# Reading an antibody interface with an Acidithiobacillus transcriptional regulator

The target is a transcriptional regulator from Acidithiobacillus, or possibly one domain of it: MNEAILKTLSMFGSQDAMAKAIGVSQFAVSKWVRGVGAISAESAVLIEHATGGVITREDLRPDIFRKDQPASHIATPVHSAIPDSSICPRGHSE

The starting binder is an antibody Fv: VH: QVQLVQSGAEVKKPGASVKVSCKASGYTFDTYAMHWVRQAPGQGLEWMGYINPADGSTKYNEKFKGKATMTSDTSASTAYMELSSLRSDDTAVYYCARFGRAVGALEVYWGQGTTVTVSS VL: DIVMTQSPSTLSASVGDRVTITCKASMSVLKLLAWYQQKPGKAPKLLISDASTLQSGVPSRFSGSGSGTEFTLTISSLQPDDFATYFCQQIVSRPGTFGQGTKLEIK

Co-folded model of the target and the binder:
């Protein structure tokens, strides 16, 4: 279970309120809370925006954004971690 | 309703420091980061950094590391930015801003701005 | 840093005109682009979020479009209150960078 997701949920008060703020479906938030679906790099950015940076993309996807992970010691700029090919029309689902 | 009220205008000499305050109301202060943005006279907007009031962590635009120090006092719902070793090119309007999202869209609240003038 | 380039830098127009301001990004910013209006001595005001979402209280004569690297802000029938400077901002990266601004002046 992702601690950053639970912290985000507590800040918004409900899965529905969190989903509405971010612009995703409640089912996507439910999947993240249950640990069933992965948080996309794009969704991690939107969650960061939703708190102005209190919850960060690095908190949500350290495997993508943090440089201190063994597999991530080769630096990737934040924009490069969200390549153009991941910019598909994303509706409100994950 | 969300309000950000900044401290008043400052006139400083080169080499001095200044501390700008930004008092927040209308939301839970430590739920959102507080951002700082500067605007030099006749120029565009530059993002300077933000502070996370929940744990005091900061992220700075590299350009302003060593120039700006961001702090907060959650009990007073107030964010601060200190500018050190002032130079004439630090003359600008400094804004605090709270970014967030609501209804799937960006939501931004700005302070009124604090003019800092550095002149000999 | 992602460079945001606005055009034109200055635009002269009359009340009732349709005006268009363009913002180009040095690399794709998805739809994560905001438009702001700023009047002298005032803080910026958010007009449009996520390229095309009009903010509450913003007149419907304002609209935005685009994705990726090219974006437009359009005012369909210019009003006296619309003479101001307009900025775009990308919010994909840190720092989120602003365009240099477009000053909209009365002709």
């Amino acid at each position: 279970m992702n601690e950053a997701i639970l912290k985000t949920l507590s800040m918004f008060g409900s899965q529905d309120a969190m989903a509405k703020a971010i612009g995703v479906s409640q089912f996507a938030v439910s999947k993240w809370v249950r640990g069933v679906g992965a948080i996309s790099a794009e969704s991690a950015v939107l969650i960061e925006h939703a708190t102005g940076g209190v919850i960060t993309r690095e908190d949500l996807r350290p495997d993508i954004f943090r440089k201190d992970q063994p597999a991530s010691h080769i630096a990737t700029p934040v924009h490069s971690a969200i390549p153009d090919s991941s910019i598909c029309p994303r509706g409100h689902s994950e | 309703q969300v309000q950000l009220v900044q401290s008043g205008a400052e006139v400083k000499k080169p080499g001095a420091s200044v501390k700008v305050s930004c008092k927040a109301s209308g939301y839970t202060f430590d739920t959102y980061a507080m951002h700082w943005v500067r605007q030099a006279p006749g120029q565009g907007l530059e993002w300077m950094g933000y502070i996370n009031p929940a744990d005091g962590s900061t992220k700075y635009n590299e350009k302003f590391k060593g120039k700006a120090t961001m702090t907060s006092d959650t009990s007073a719902s107030t964010a601060y930015m200190e500018l050190s070793s002032l130079r004439s090119d630090d003359t600008a309007v400094y804004y605090c801003a709270r970014f967030g999202r609501a209804v799937g869209a960006l939501e931004v609240y700005w302070g009124q701005g604090t003019t800092v003038t550095v002149s000999s | 840093d992602i460079v945001m380039t606005q055009s034109p830098s200055t635009l002269s127009a009359s009340v009732g005109d349709r005006v268009t301001i363009t913002c180009k990004a040095s690399m794709s910013v998805l739809k994560l682009l905001a438009w702001y209006q700023q009047k002298p001595g005032k803080a910026p005001k958010l007009l449009i979020s996520d390229a095309s979402t009009l903010q509450s209280g913003v007149p419907s004569r304002f609209s935005g479009s685009g994705s990726g690297t090219e974006f437009t802000l359009t005012i369909s029938s210019l009003q006296p209150d619309d003479f101001a400077t307009y900025f775009c901002q990308q919010i994909v990266s840190r720092p989120g960078t602003f365009g240099q601004g477009t000053k909209l002046e009365i002709k």

Binder residues are labelled HC (heavy chain) or LC (light chain), and unlabelled residues are the target's. Numbering is sequential along each chain. All structures and outcomes here are computer predictions from a model's assessment of the interface, not measurements.

The site centres on a target helix ending in His49, Ala50 and Thr51, and the following loop of Gly52, Gly53 and Val54. The HC meets this turn and also reaches Met11, Lys20 and Ala21. The LC faces His49 and the charged Glu48, Arg57 and Glu58. Each mutant is compared with its parent, the best design so far.

## The helix end and its glycine turn

HC A33S + P53I is predicted to be very harmful. In the parent, HC Ala33 makes a backbone hydrogen bond with Thr51 and rests against Gly52 and Gly53, while HC Pro53 grazes Val54. The mutant has no reliable pose. Added polarity or bulk may suit this close approach poorly, but either mutation could be responsible.

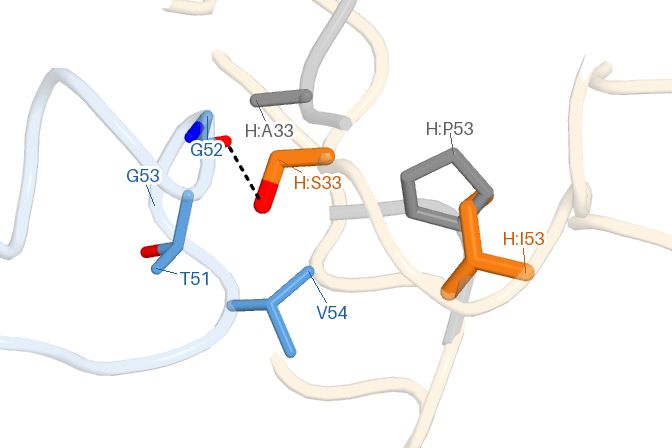
HC A33S + P53I beside target Thr51 to Val54, with old side chains gray, new ones orange and target residues blue. These views use one predicted model apiece and draw its polar contacts as dashes; the discussion ignores those that don't recur across predictions.

HC F99L is predicted to be very helpful and becomes the parent. HC Phe99 makes a backbone hydrogen bond with Gly52, whereas leucine only brushes His49, Thr51 and Gly52. The gains appear nearby, where HC Arg101 adds hydrogen bonds to the backbones of Ile22 and Ala50. A smaller hydrophobic side chain may let the loop settle better.

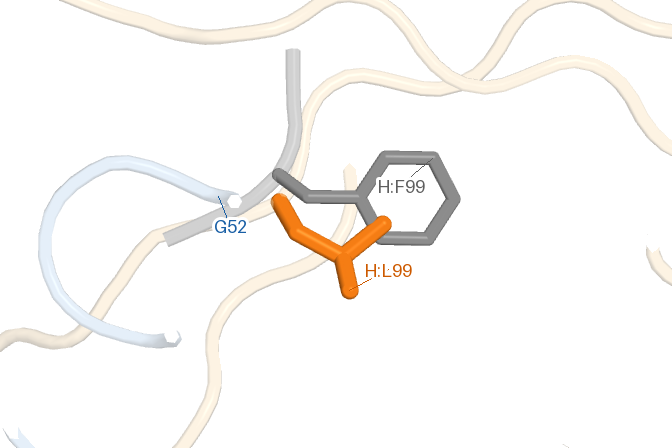
HC F99L beside target Gly52.

For HC Y32W + LC L32G, the predicted effect is very harmful. Tryptophan keeps the tyrosine's contact with Thr51 and adds Met11 and Phe12, but glycine gives up the leucine's light touch on Val45, Leu46 and His49. The binder adopts a different pose, so the new contacts are not simply additions to the old interface.

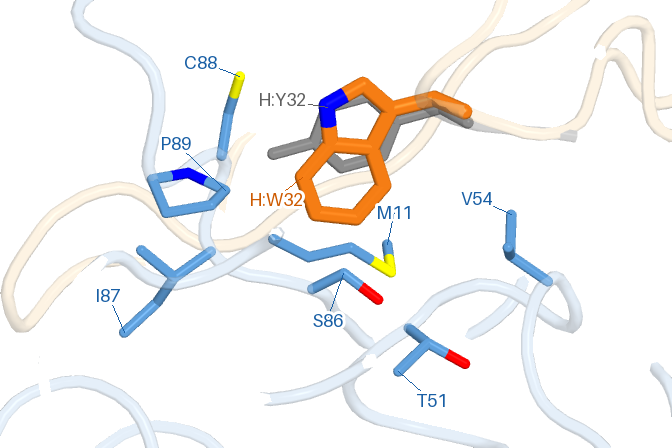
HC Y32W near target Met11, Thr51 and Val54, with the parent laid onto the mutant's pose.

## The helix face and its charged edge

HC R101K is predicted to be severely harmful. HC Arg101 lies against Ile22, Leu46, His49 and Ala50 and hydrogen-bonds to the Ile22 backbone. Lysine keeps the charge yet yields no dependable pose, suggesting that arginine's reach and flat, hydrogen-bonding guanidinium group matter.

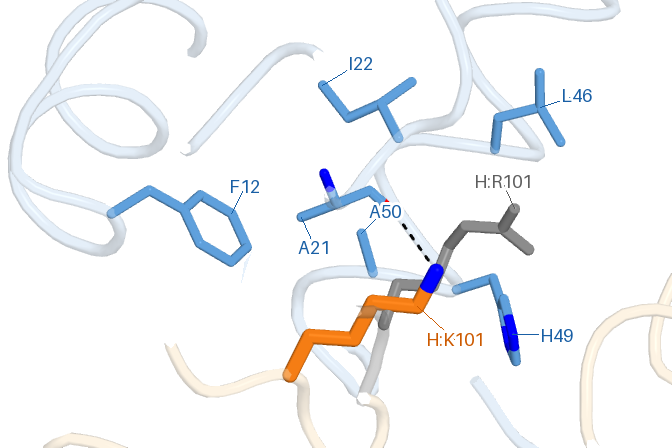
HC R101K among target Ile22, Leu46, His49 and Ala50.

Combining HC D30G + LC L32G is predicted to be very harmful. HC position 30 skims Val54 before and after, while LC Gly32 loses touch with the helix. The pose shifts, breaking the hydrogen bonds from HC Asn52 to Val54 and HC Arg101 to Ile22. Both mutants carrying LC L32G fare badly, which casts suspicion on it without isolating it.

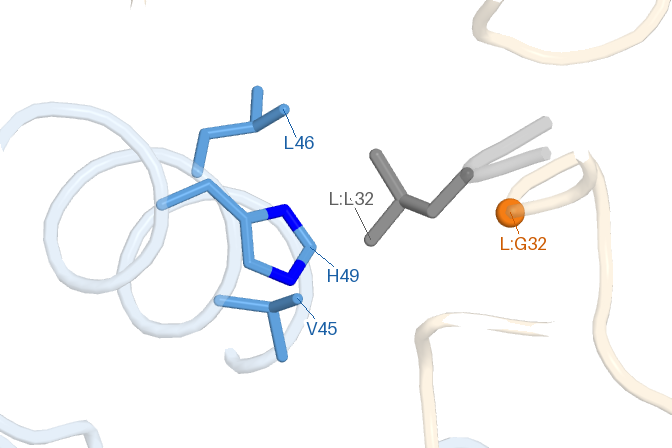
LC L32G opposite target Val45, Leu46 and His49.

HC D30F + LC R94N is also predicted to be very harmful. HC Asp30 hardly meets the target, but LC Arg94 forms salt bridges with Glu48 and Glu58, despite the nearby positive Arg57. Neutral asparagine cannot replace those bridges. That may be why no reliable pose emerges, although the phenylalanine could contribute.

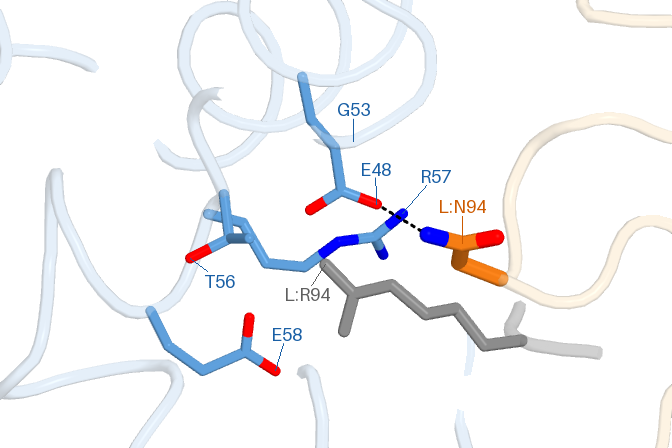
LC R94N near target Glu48, Arg57 and Glu58.

LC I91F is predicted to be harmless, leaving the design about level, and the parent stays. Both residues lean on His49 and hydrogen-bond to it through their backbone, which needs no particular side chain. HC Arg101 loses its backbone bond with Ala50 at no evident net cost.

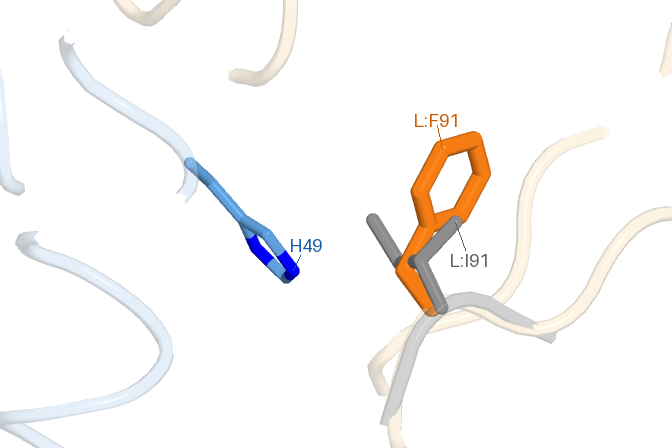
LC I91F against target His49.

The prediction for HC L99S is very harmful. Leucine's light contacts with His49, Thr51 and Gly52 give way to a complex with no trustworthy pose. Since leucine outperforms both large phenylalanine and small, polar serine, this position seems to need moderate hydrophobic bulk.

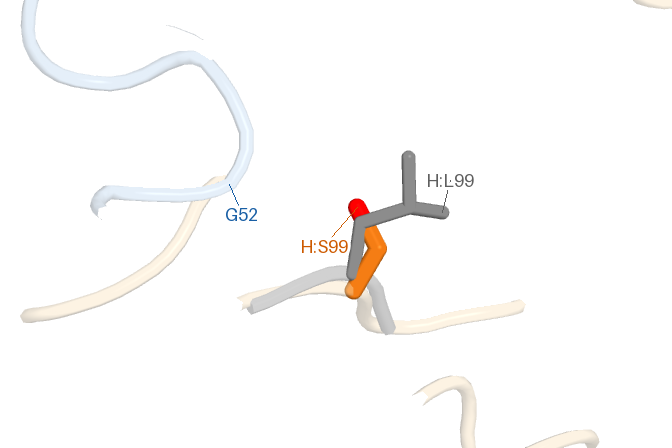
HC L99S beside target Gly52.

HC N52W + R101V is predicted to be severely harmful. In the parent, HC Asn52 touches Val54 and hydrogen-bonds to its backbone, while HC Arg101 spans Ile22 and the helix face. Tryptophan may be too large for the first role and valine too short for the second, but the mutant cannot be placed reliably enough to tell.

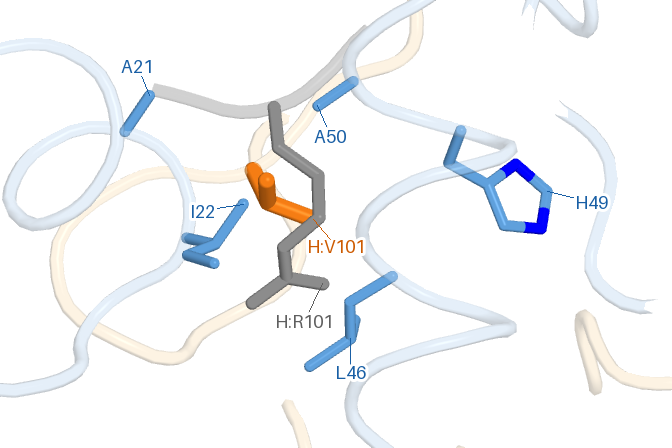
HC R101V among target Ile22, Leu46, His49 and Ala50.

## The Met11 patch and the flanks of the turn

HC T31M + LC I91F is predicted to be helpful, and both mutations carry forward. HC Thr31 only grazes Thr51 and Val54, whereas the longer, nonpolar methionine reaches Met11 and Phe12. LC Phe91 keeps the backbone bond to His49, and HC Leu99 settles against His49 and Gly52. Because LC I91F alone changes little, methionine probably supplies the gain, by itself or in concert with it.

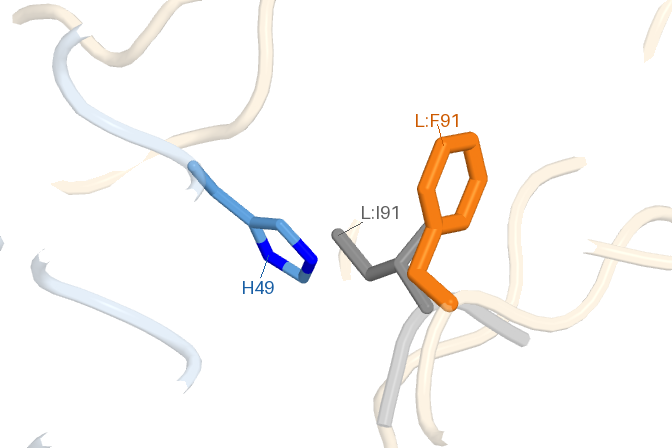
LC I91F next to target His49.

Together, HC Y50F + V103Y are predicted to be helpful, giving a new parent. HC Phe50 stays against Gly53 but lacks the hydroxyl that bonds to its backbone. HC Tyr103 brushes Lys20 and Ala21 without the valine's backbone bond to Lys20. Elsewhere, HC Lys59 gains a salt bridge with Glu58, which may outweigh those losses. Neither mutation can be credited alone.

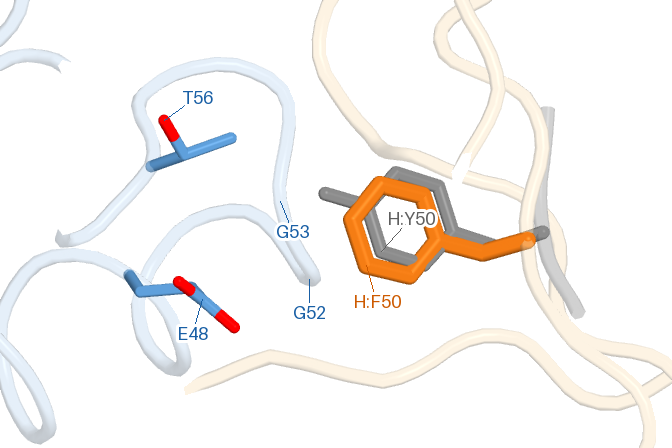
HC Y50F near target Glu48, Gly52, Gly53 and Thr56.

HC A33N + LC S93W is predicted to be harmful. LC Ser93 scarcely reaches Arg57, while tryptophan finds a hydrophobic surface on Ile64, Phe65 and Pro77. However, the pose shifts: the backbone bond of HC position 33 moves from Thr51 to Gly52, HC His35 loses its bond to Gly52, and HC Met31 leaves Met11. The new patch apparently does not repay the disturbance at the turn.

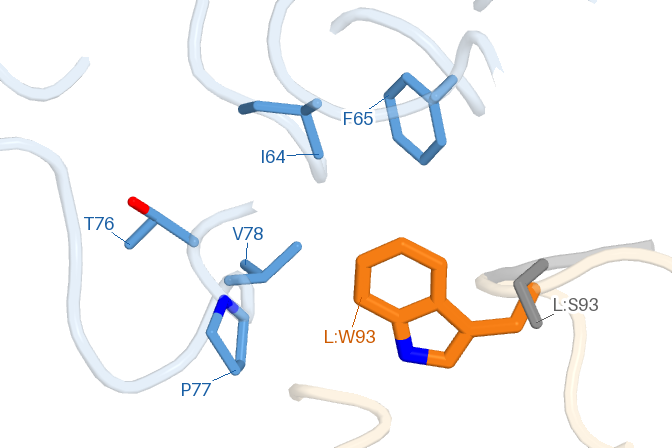
LC S93W near target Ile64, Phe65 and Pro77, with the parent laid onto the mutant's pose.

## The Lys20 rim and the light-chain side

Predictions rate HC R101W + G104Q as very harmful. Tryptophan sits against Phe12 and Ala21 in place of the arginine's network around Ile22 and Ala50. Glutamine merely grazes Lys20, where HC Gly104 makes backbone hydrogen bonds with Lys20 and Ala21. The binder shifts, and HC positions 31 to 33 lose contacts with Met11 and Thr51.

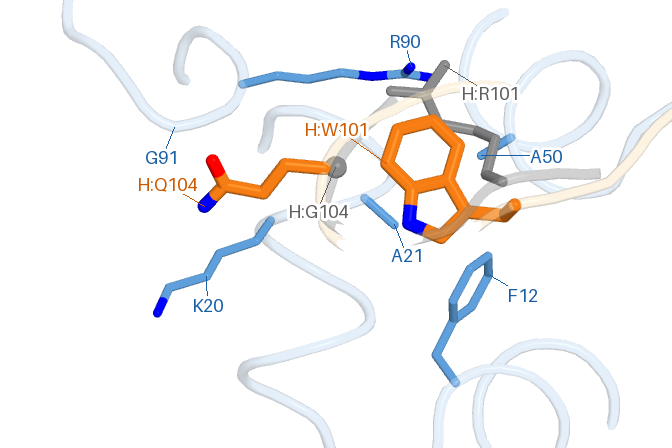
HC R101W + G104Q near target Phe12, Lys20, Ala21 and Ala50, with the parent laid onto the mutant's pose.

HC M31N + G104D is predicted to be very harmful. Polar asparagine retains only a trace of the methionine's contact with Met11, and aspartate loses the glycine's bonds with Lys20 and Ala21. No salt bridge to Lys20 compensates, despite the opposite charges. In the shifted pose, HC Tyr32 and HC Ala33 also lose their hold on Thr51.

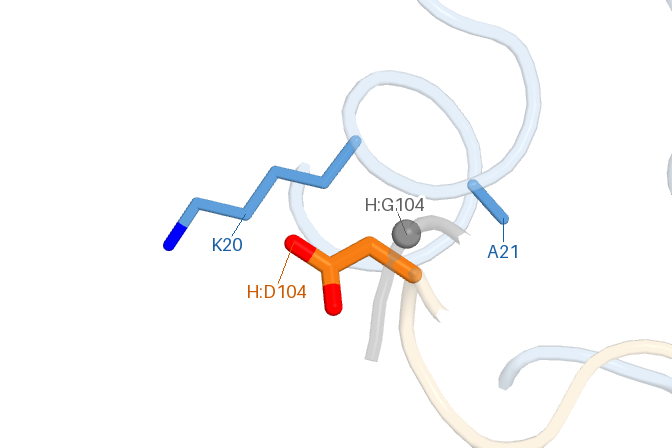
HC G104D beside target Lys20 and Ala21, with the parent laid onto the mutant's pose.

With HC R101K + Y103D, the predicted effect is again very harmful. Lysine keeps the Ala50 contacts but bonds to the backbone of Ala21 instead of Ile22, and no longer rests on Leu46 or His49. HC position 103 stays marginal, and the pose shifts at the expense of Thr51 contacts. Given its effect alone, HC R101K could account for the result.

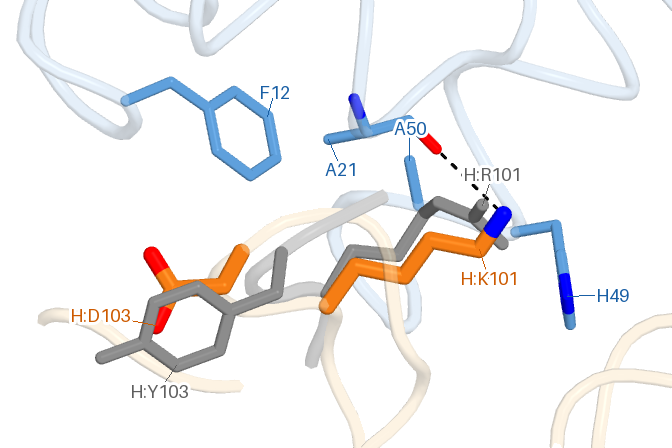
HC R101K + Y103D near target Phe12, Ala21, His49 and Ala50, with the parent laid onto the mutant's pose.

LC L30Y + R94A is predicted to be severely harmful. LC Leu30 rests on Glu42 in the parent, and alanine cannot reproduce the salt bridges of LC Arg94. No reliable pose remains. This echoes the mutant carrying LC R94N, although both include another mutation.

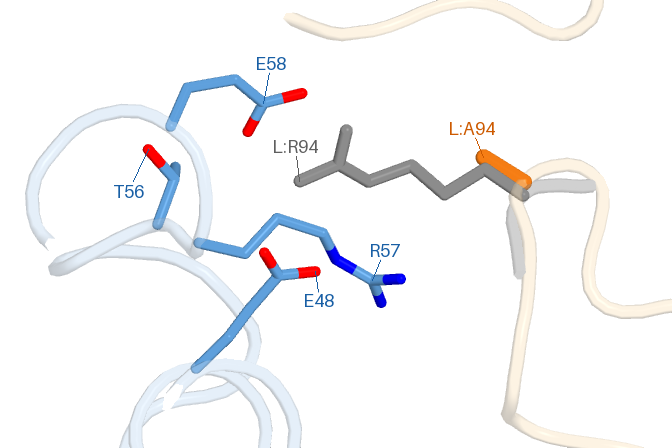
LC R94A near target Glu48, Arg57 and Glu58, with the mutant laid onto the parent's pose.

On its own, HC G104W is predicted to be very harmful. Tryptophan keeps the backbone bond with Lys20 and presses against Lys20 and Gly23, but loses the bond with Ala21. The pose shifts and HC Arg101 moves from Ile22 to Ala21. Glycine probably permits a close backbone approach that side chains obstruct, which also fits the glutamine and aspartate mutants.

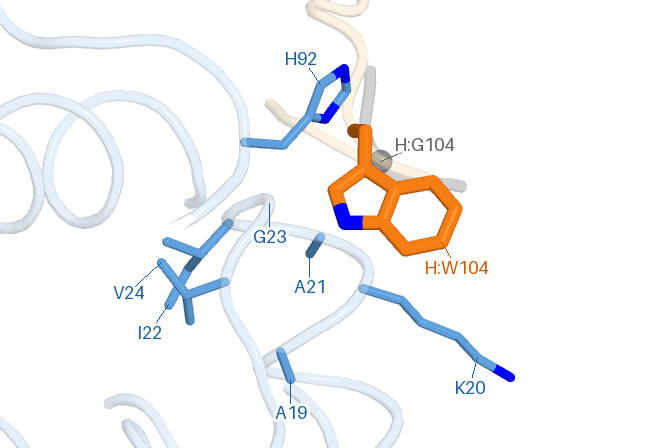
HC G104W beside target Ala19 to Val24, with the parent laid onto the mutant's pose.

## The whole interface

The best design carries HC T31M + Y50F + F99L + V103Y and LC I91F, and its predicted binding is far better than that of the starting Fv.

Its sequence is: VH: QVQLVQSGAEVKKPGASVKVSCKASGYTFDMYAMHWVRQAPGQGLEWMGFINPADGSTKYNEKFKGKATMTSDTSASTAYMELSSLRSDDTAVYYCARLGRAYGALEVYWGQGTTVTVSS VL: DIVMTQSPSTLSASVGDRVTITCKASMSVLKLLAWYQQKPGKAPKLLISDASTLQSGVPSRFSGSGSGTEFTLTISSLQPDDFATYFCQQFVSRPGTFGQGTKLEIK

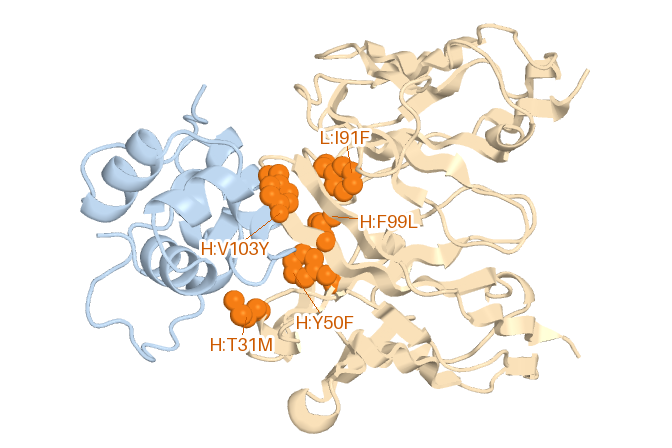
The final complex, with the target pale blue, the binder pale orange and side chains that differ from the start as orange spheres.

The predictions favor a binder that fits closely against this target's exposed backbone. Single mutations give the clearest support for arginine at HC 101 spanning Ile22 and the helix face, glycine at HC 104 against Lys20 and Ala21, and a medium-sized hydrophobic leucine at HC 99.

Contacts and paired mutations further suggest keeping small HC Ala33 and hydrogen-bonding HC His35 and HC Asn52 at the turn, nonpolar HC Met31 on Met11, and LC Leu32 beside the helix. Positive charge suits the acidic edge, with LC Arg94 at Glu48 and Glu58 and HC Lys59 at Glu58. Aromatic residues are accommodated at HC 50, HC 103 and LC 91.

The predictions disfavor lysine as a substitute for HC Arg101, serine or phenylalanine at HC 99, bulk at HC 104 and, less certainly, loss of charge at LC 94. They also weigh against large side chains that gain local contacts while the binder slips from its backbone hydrogen bonds.